# Side-chain replacements in a nanobody against a Bacillales monooxygenase

Target, antibiotic biosynthesis monooxygenase from Bacillales: MFVQMKYFIVLAGSSYKVIERFVRKQNEGPSSMEQQQGFLSRELYVKKVDVNKEEVVVLIYWASEAQWQNYNDCLPVNDRLQVEQAELEKLDYIFECSYTNYRVKGGV

Starting nanobody, numbered sequentially along the chain: EVQLVESGGGLVQAGDSLRLSCTASGRTIDDLVVAWFRQAPGKEREFVSVIFWPGGVTDYADSVRGRFSISADSAKNTVYLQMNSLKPEDTAVYYCAVLYYDELFGIRRPRSYKHWGQGTQVTVSS

Predicted structure:
Amino acid sequence: MFVQMKYFIVLAGSSYKVIERFVRKQNEGPSSMEQQQGFLSRELYVKKVDVNKEEVVVLIYWASEAQWQNYNDCLPVNDRLQVEQAELEKLDYIFECSYTNYRVKGGV
Amino acid sequence: EVQLVESGGGLVQAGDSLRLSCTASGRTIDDLVVAWFRQAPGKEREFVSVIFWPGGVTDYADSVRGRFSISADSAKNTVYLQMNSLKPEDTAVYYCAVLYYDELFGIRRPRSYKHWGQGTQVTVSS
């Protein structure tokens, strides 16, 4: 199993702006990622860290790294994860943005 | 401490619409995350919809997306679930719940929610 973690520290009250980027809008069908062979699920976590900061964690579960790699290799340049991360890091309400991949042997 | 009261459930036919209400007392809910869950007989509670009151961001379970709509009215301290094109599979007790996120909580997980209403029954006949 292969897991992507997207980790954010944001200004207090701003976690919804990050959440909004990772949820499907009401009348949307599944995204291209959600329709990909090997996509398992996406989970969203939130926490109030202190009076100034909130934490958002996005976990994206894949059956294998190869299936994730096939998806990622077919993305348009502007949709690639490195571009996404670089754009998010410029926003004034995002204090930290970190993308990490995990290879999980035999499941979770 | 917040108290939540659901209302608007009932018996309807497949294809009908219902609107559920969740009214809070004891505090305002305009800085909270509010969700609807449902529980069919013999099944675990499952996520239906959530609203982040700040900014009005919403999310839905795939089984209800495009049919259900969550909204909020801060003047009435109330969250609504508009349910359209109802199916027999939607038959359940519907609960509203609020999330205080003082720890790291999954927004779709029932265990993340600490305050729950009593539930309102929705029955959809074929």

All structures and binding outcomes here are predicted, not measured.

## G55I

Binder G55, in CDR2, only grazes target Y16. The predicted effect of G55I is weaker binding than in the starting design. The mutant cannot be placed reliably on the target, so its contacts are unknown. The loop may need glycine's small size or backbone freedom.

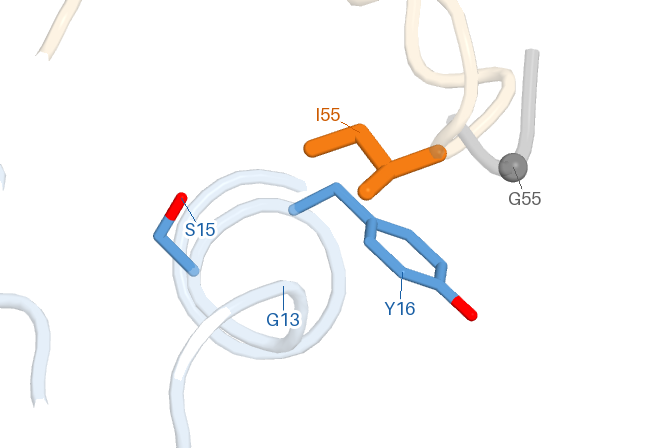
G55I overlaid on the earlier design's pose near target G13, S15 and Y16, with the old side chain gray, the new one orange and target residues blue. Throughout, dashed lines are the polar contacts of just the one model drawn; the text counts only contacts that most of the models share.

## G55V

Valine takes the place of the same glycine at the edge of target Y16. Predicted binding deteriorates, and the binding geometry is again uncertain. Valine and isoleucine both branch close to the backbone, which this part of the loop may tolerate poorly.

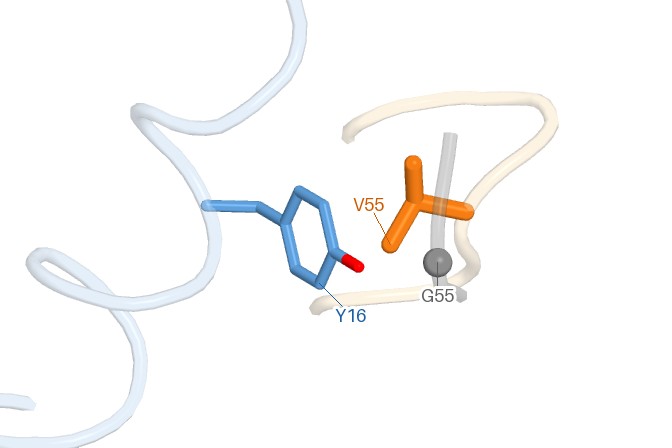
G55V beside target Y16.

## I107S

Binder I107, in CDR3, lies against target L44 and V46 and shares a backbone hydrogen bond with L44. The serine mutant is predicted to bind more weakly than the starting design, and no dependable arrangement emerges. A small polar side chain probably leaves this hydrophobic patch poorly covered.

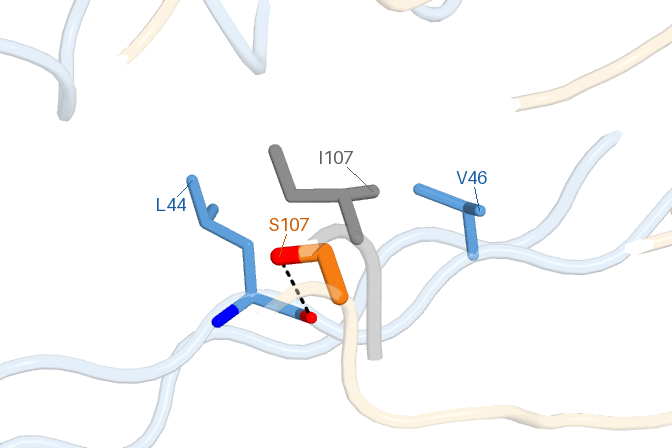
I107S with target L44 and V46.

## Y101F

Binder Y101, in CDR3, contacts target V46, K47, K48 and E54, and hydrogen-bonds to E54 and the K48 backbone. Y101F is expected to make binding neither stronger nor weaker. Phenylalanine keeps everything except the bond to E54, suggesting that the tyrosine hydroxyl contributes little. The starting design remains the current lead.

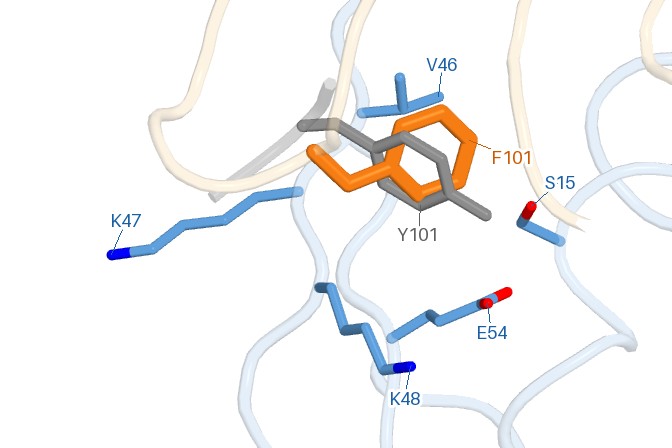
Y101F among target S15, V46, K47, K48 and E54.

## Y101M

Methionine replaces the same tyrosine, whose ring rests against target V46, K47, K48 and E54. Predicted binding improves, and this mutant becomes the current lead. Its contacts match those of phenylalanine, so they do not explain the gain. A flexible nonpolar chain may fit along the target strand more easily than a rigid ring.

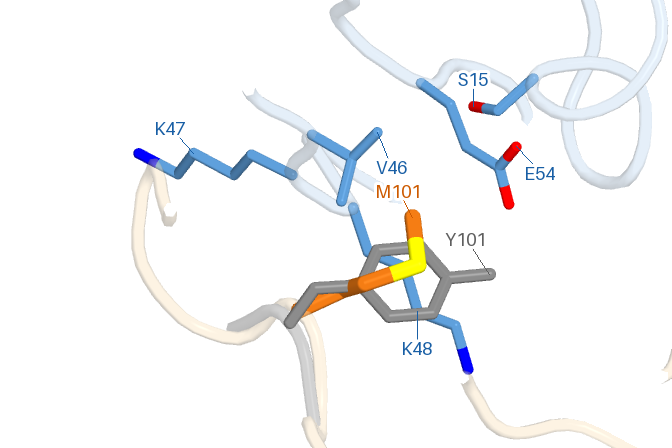
Y101M among target S15, V46, K47, K48 and E54.

## G106Y

Binder G106, in CDR3, makes only marginal contact with target L44 and Y45. The tyrosine mutant has weaker computed binding than the current lead, and its position on the target is unresolved. Both flanking binder residues hydrogen-bond to the target backbone in the lead, and a side chain between them may disturb that pairing.

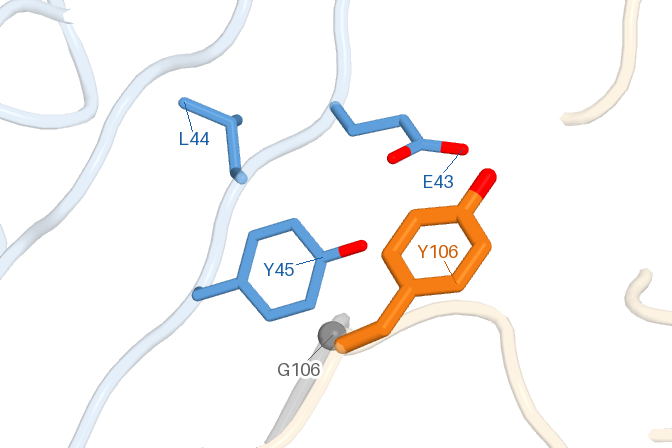
G106Y near target E43, L44 and Y45.

## P54L

Binder P54, in CDR2, rests against target Y16. The predicted effect of P54L is stronger binding, and the replacement joins Y101M in the current lead. Leucine retains the contact with Y16. Its longer side chain may cover the aromatic ring better, or removing proline may relax the loop.

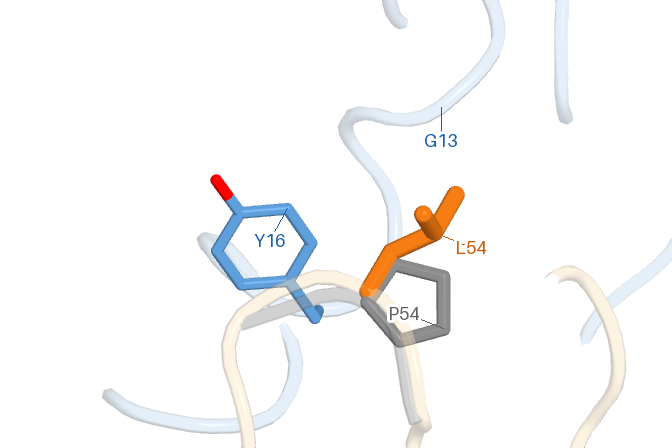
P54L with target G13 and Y16.

## F105A

Binder F105, in CDR3, engages target V46 through a hydrogen bond between backbones. Modelled binding improves with alanine, and F105A is carried forward.

The backbone bond survives. Binder R109 gains contact with target Y45, while binder M101 loses its packing with target K48 and binder L104 loses its packing with target V46 and K47. The ring appears dispensable, and its removal may let the loop settle differently, although these mixed changes do not clearly account for the gain.

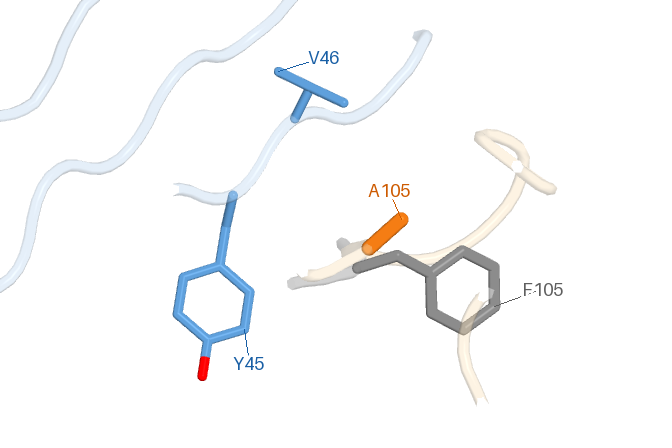
F105A with target Y45 and V46.

## L99F

Binder L99, in CDR3, just brushes target V46. The phenylalanine mutant is predicted to bind far more weakly than the current lead. The ring now lies against V46, and binder L104 regains target V46 and K47. Added contact does not explain such a loss, but the larger side chain may crowd or strain CDR3.

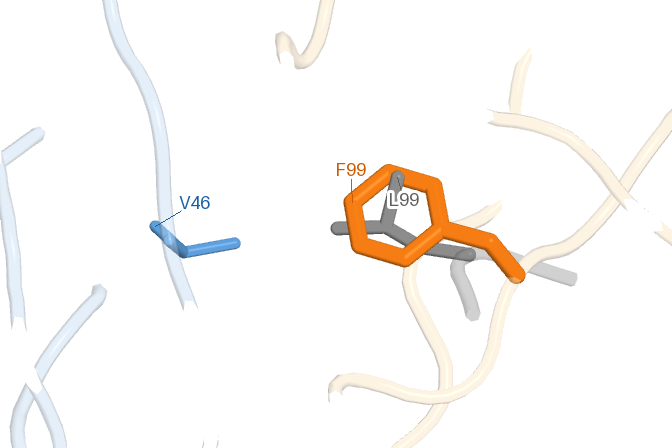
L99F beside target V46.

## I107Y

In the current lead, binder I107 touches target L44 and hydrogen-bonds to its backbone. I107Y is expected to weaken binding. Tyrosine touches L44 and reaches target I19, and binder L104 picks up target V46, K47 and E55, but the backbone bond disappears. Taken with the serine mutant, this suggests that a medium-sized aliphatic side chain best holds the loop against the target strand.

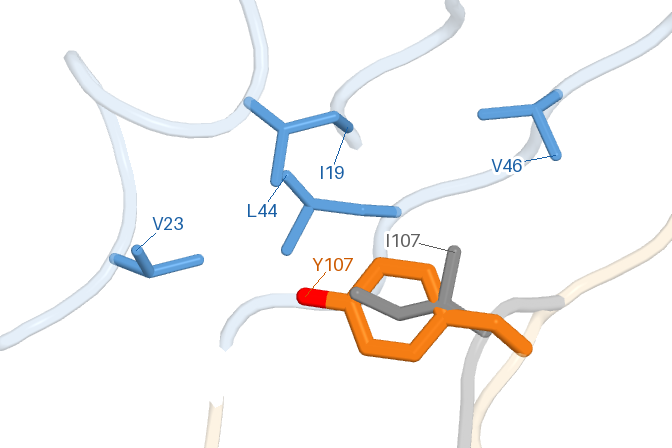
I107Y among target I19, V23, L44 and V46.

## E103R

Binder E103, in CDR3, sits at the fringe of target V46 and K47. Predicted binding remains comparable after replacement by arginine, and the lead keeps glutamate. The new side chain is just as peripheral, which probably explains why reversing a charge near a lysine matters so little.

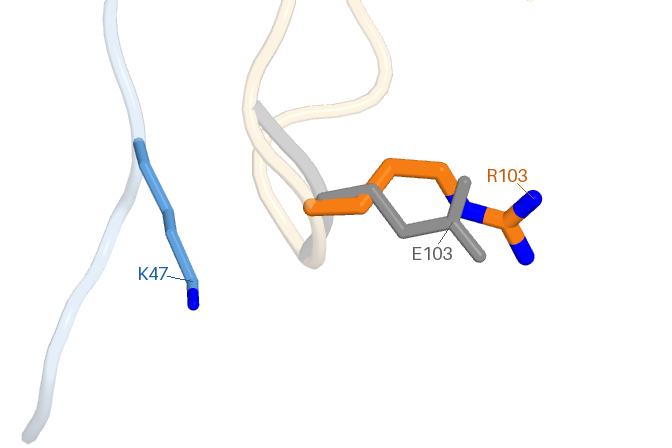
E103R near target K47.

## G106I

Isoleucine replaces binder G106, which skims target L44 and Y45. The mutant's computed binding is far weaker than that of the current lead. Isoleucine meets Y45, while binder R109 loses its contact with that ring. The new side chain may displace R109 or force the loop out of a shape that glycine allows.

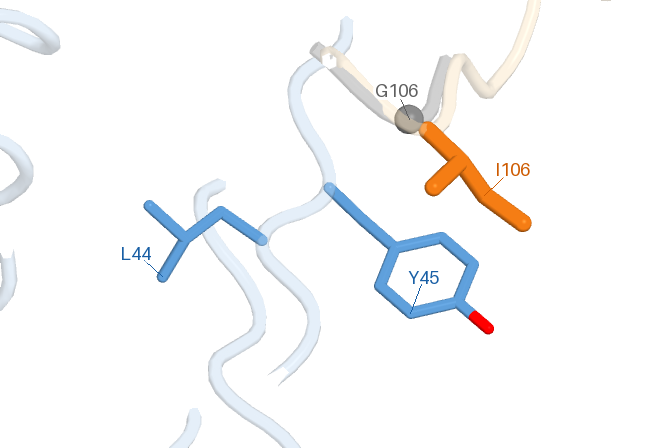
G106I with target L44 and Y45.

## F52Y

Binder F52, in CDR2, nestles among target Y16, I19 and V46. The expected effect of F52Y is weaker binding. Tyrosine keeps Y16 and I19 but loses V46, and binder L54 loses a contact that it makes with target G13 in the lead. The added hydroxyl probably suits this largely nonpolar site poorly and shifts the loop.

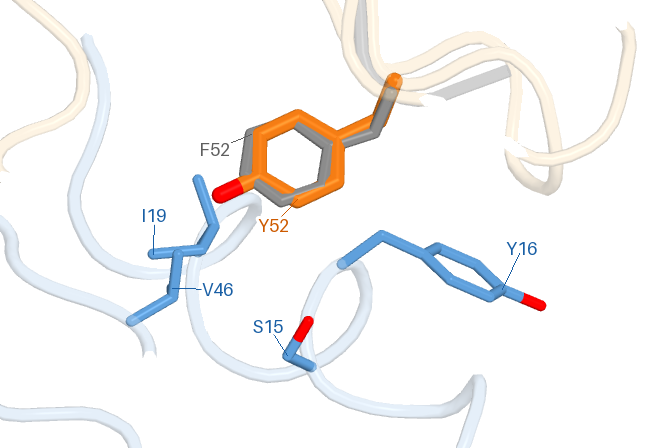
F52Y among target S15, Y16, I19 and V46.

## G106W

Tryptophan replaces binder G106 at its light contact with target L44 and Y45. Predicted binding deteriorates sharply. The indole lies against target E43 and Y45, and binder L104 gains target V46, K47 and V57, but binder R109 again loses Y45. The extra contacts apparently cannot compensate for disturbing the loop.

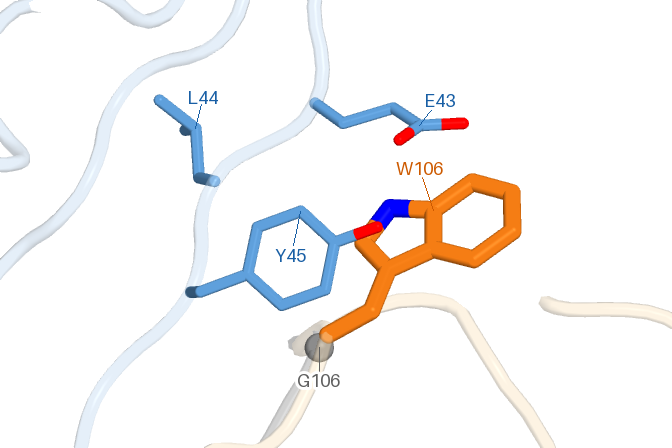
G106W with target E43, L44 and Y45.

## D59S

Binder D59, in CDR2, touches target V23. The serine mutant is predicted to bind on par with the current lead, which keeps aspartate. Serine preserves the V23 contact, so the negative charge seems unnecessary here.

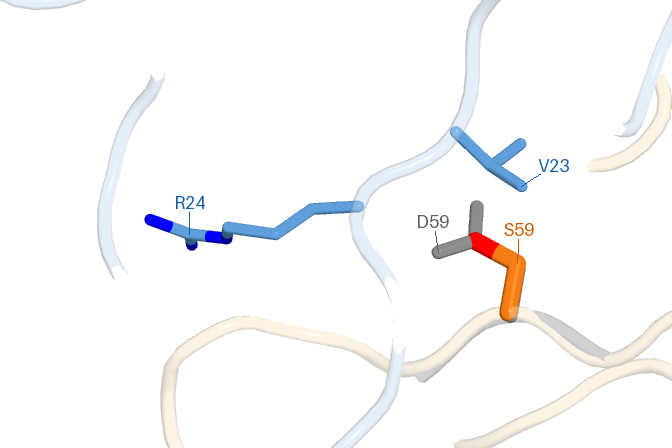
D59S near target V23 and R24.

## G106R

Arginine replaces binder G106, on the margin of target L44 and Y45. G106R is expected to weaken binding. Arginine contacts Y45 and forms a salt bridge with target E43, and binder I107 reaches target I19, but binder R109 once more loses Y45. Aromatic, aliphatic and charged replacements all fare worse than glycine, which points to limited space or a backbone requirement at this position.

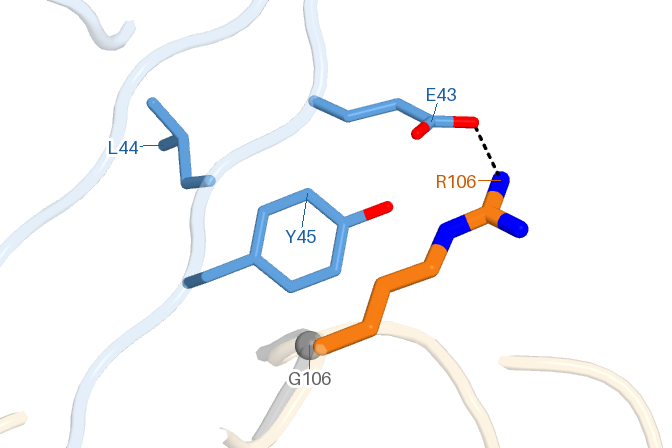
G106R with target E43, L44 and Y45.

## L54R

Binder L54 lies against target G13 and Y16. Modelled binding remains comparable with arginine, and the lead keeps leucine. Both contacts persist, probably because arginine's hydrocarbon stem can stand in for leucine. Either residue may offer reach or backbone freedom that proline lacks.

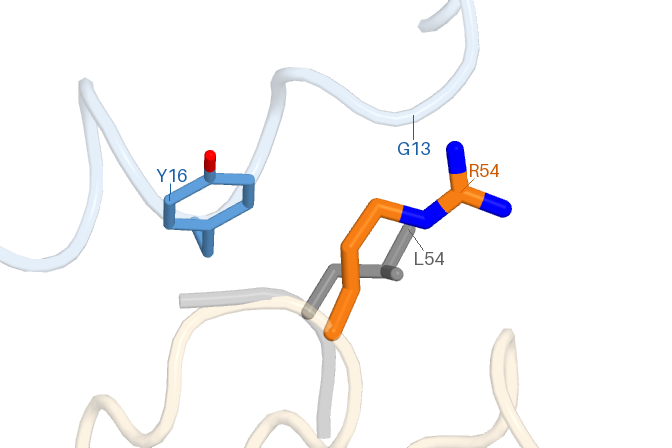
L54R with target G13 and Y16.

## The resulting design

The best design overall is P54L/Y101M/F105A. Its interface is modelled with confidence, and its predicted binding is far stronger than that of the starting nanobody.

Its sequence: EVQLVESGGGLVQAGDSLRLSCTASGRTIDDLVVAWFRQAPGKEREFVSVIFWLGGVTDYADSVRGRFSISADSAKNTVYLQMNSLKPEDTAVYYCAVLYMDELAGIRRPRSYKHWGQGTQVTVSS

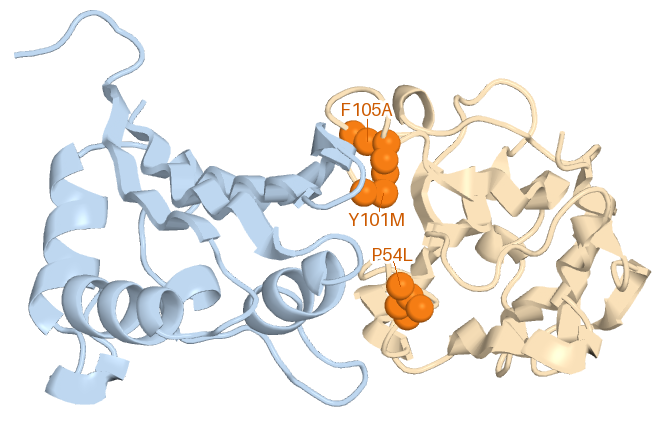
The whole final complex, with the target pale blue, the binder pale orange and the side chains that differ from the start as orange spheres.

## What this target asks of a binder

The predictions favor a CDR3 that pairs with the target strand, with backbone hydrogen bonds from binder positions 101, 105 and 107 to target K48, V46 and L44. Flexible methionine is preferred to an aromatic ring at 101, alanine to phenylalanine at 105, and isoleucine to serine or tyrosine at 107. Binder L104 and R109 both lean on target Y45.

Against the target helix bearing Y16 and I19, the models favor phenylalanine at binder position 52 and leucine or arginine at 54, with binder V57 touching target Y16 and E20. The framework also contributes: binder D62 forms a salt bridge with target R24, and binder Y60, R65 and F68 meet target Q26. Neither V57 nor these framework residues are varied here, so their preferences are unknown. Charge appears to matter little at binder positions 59 and 103.

The predictions argue for keeping binder G55 and G106, and against an aromatic ring at 99 or an added hydroxyl at 52. At this site, preserving the fit of the loops appears to count for more than adding contacts.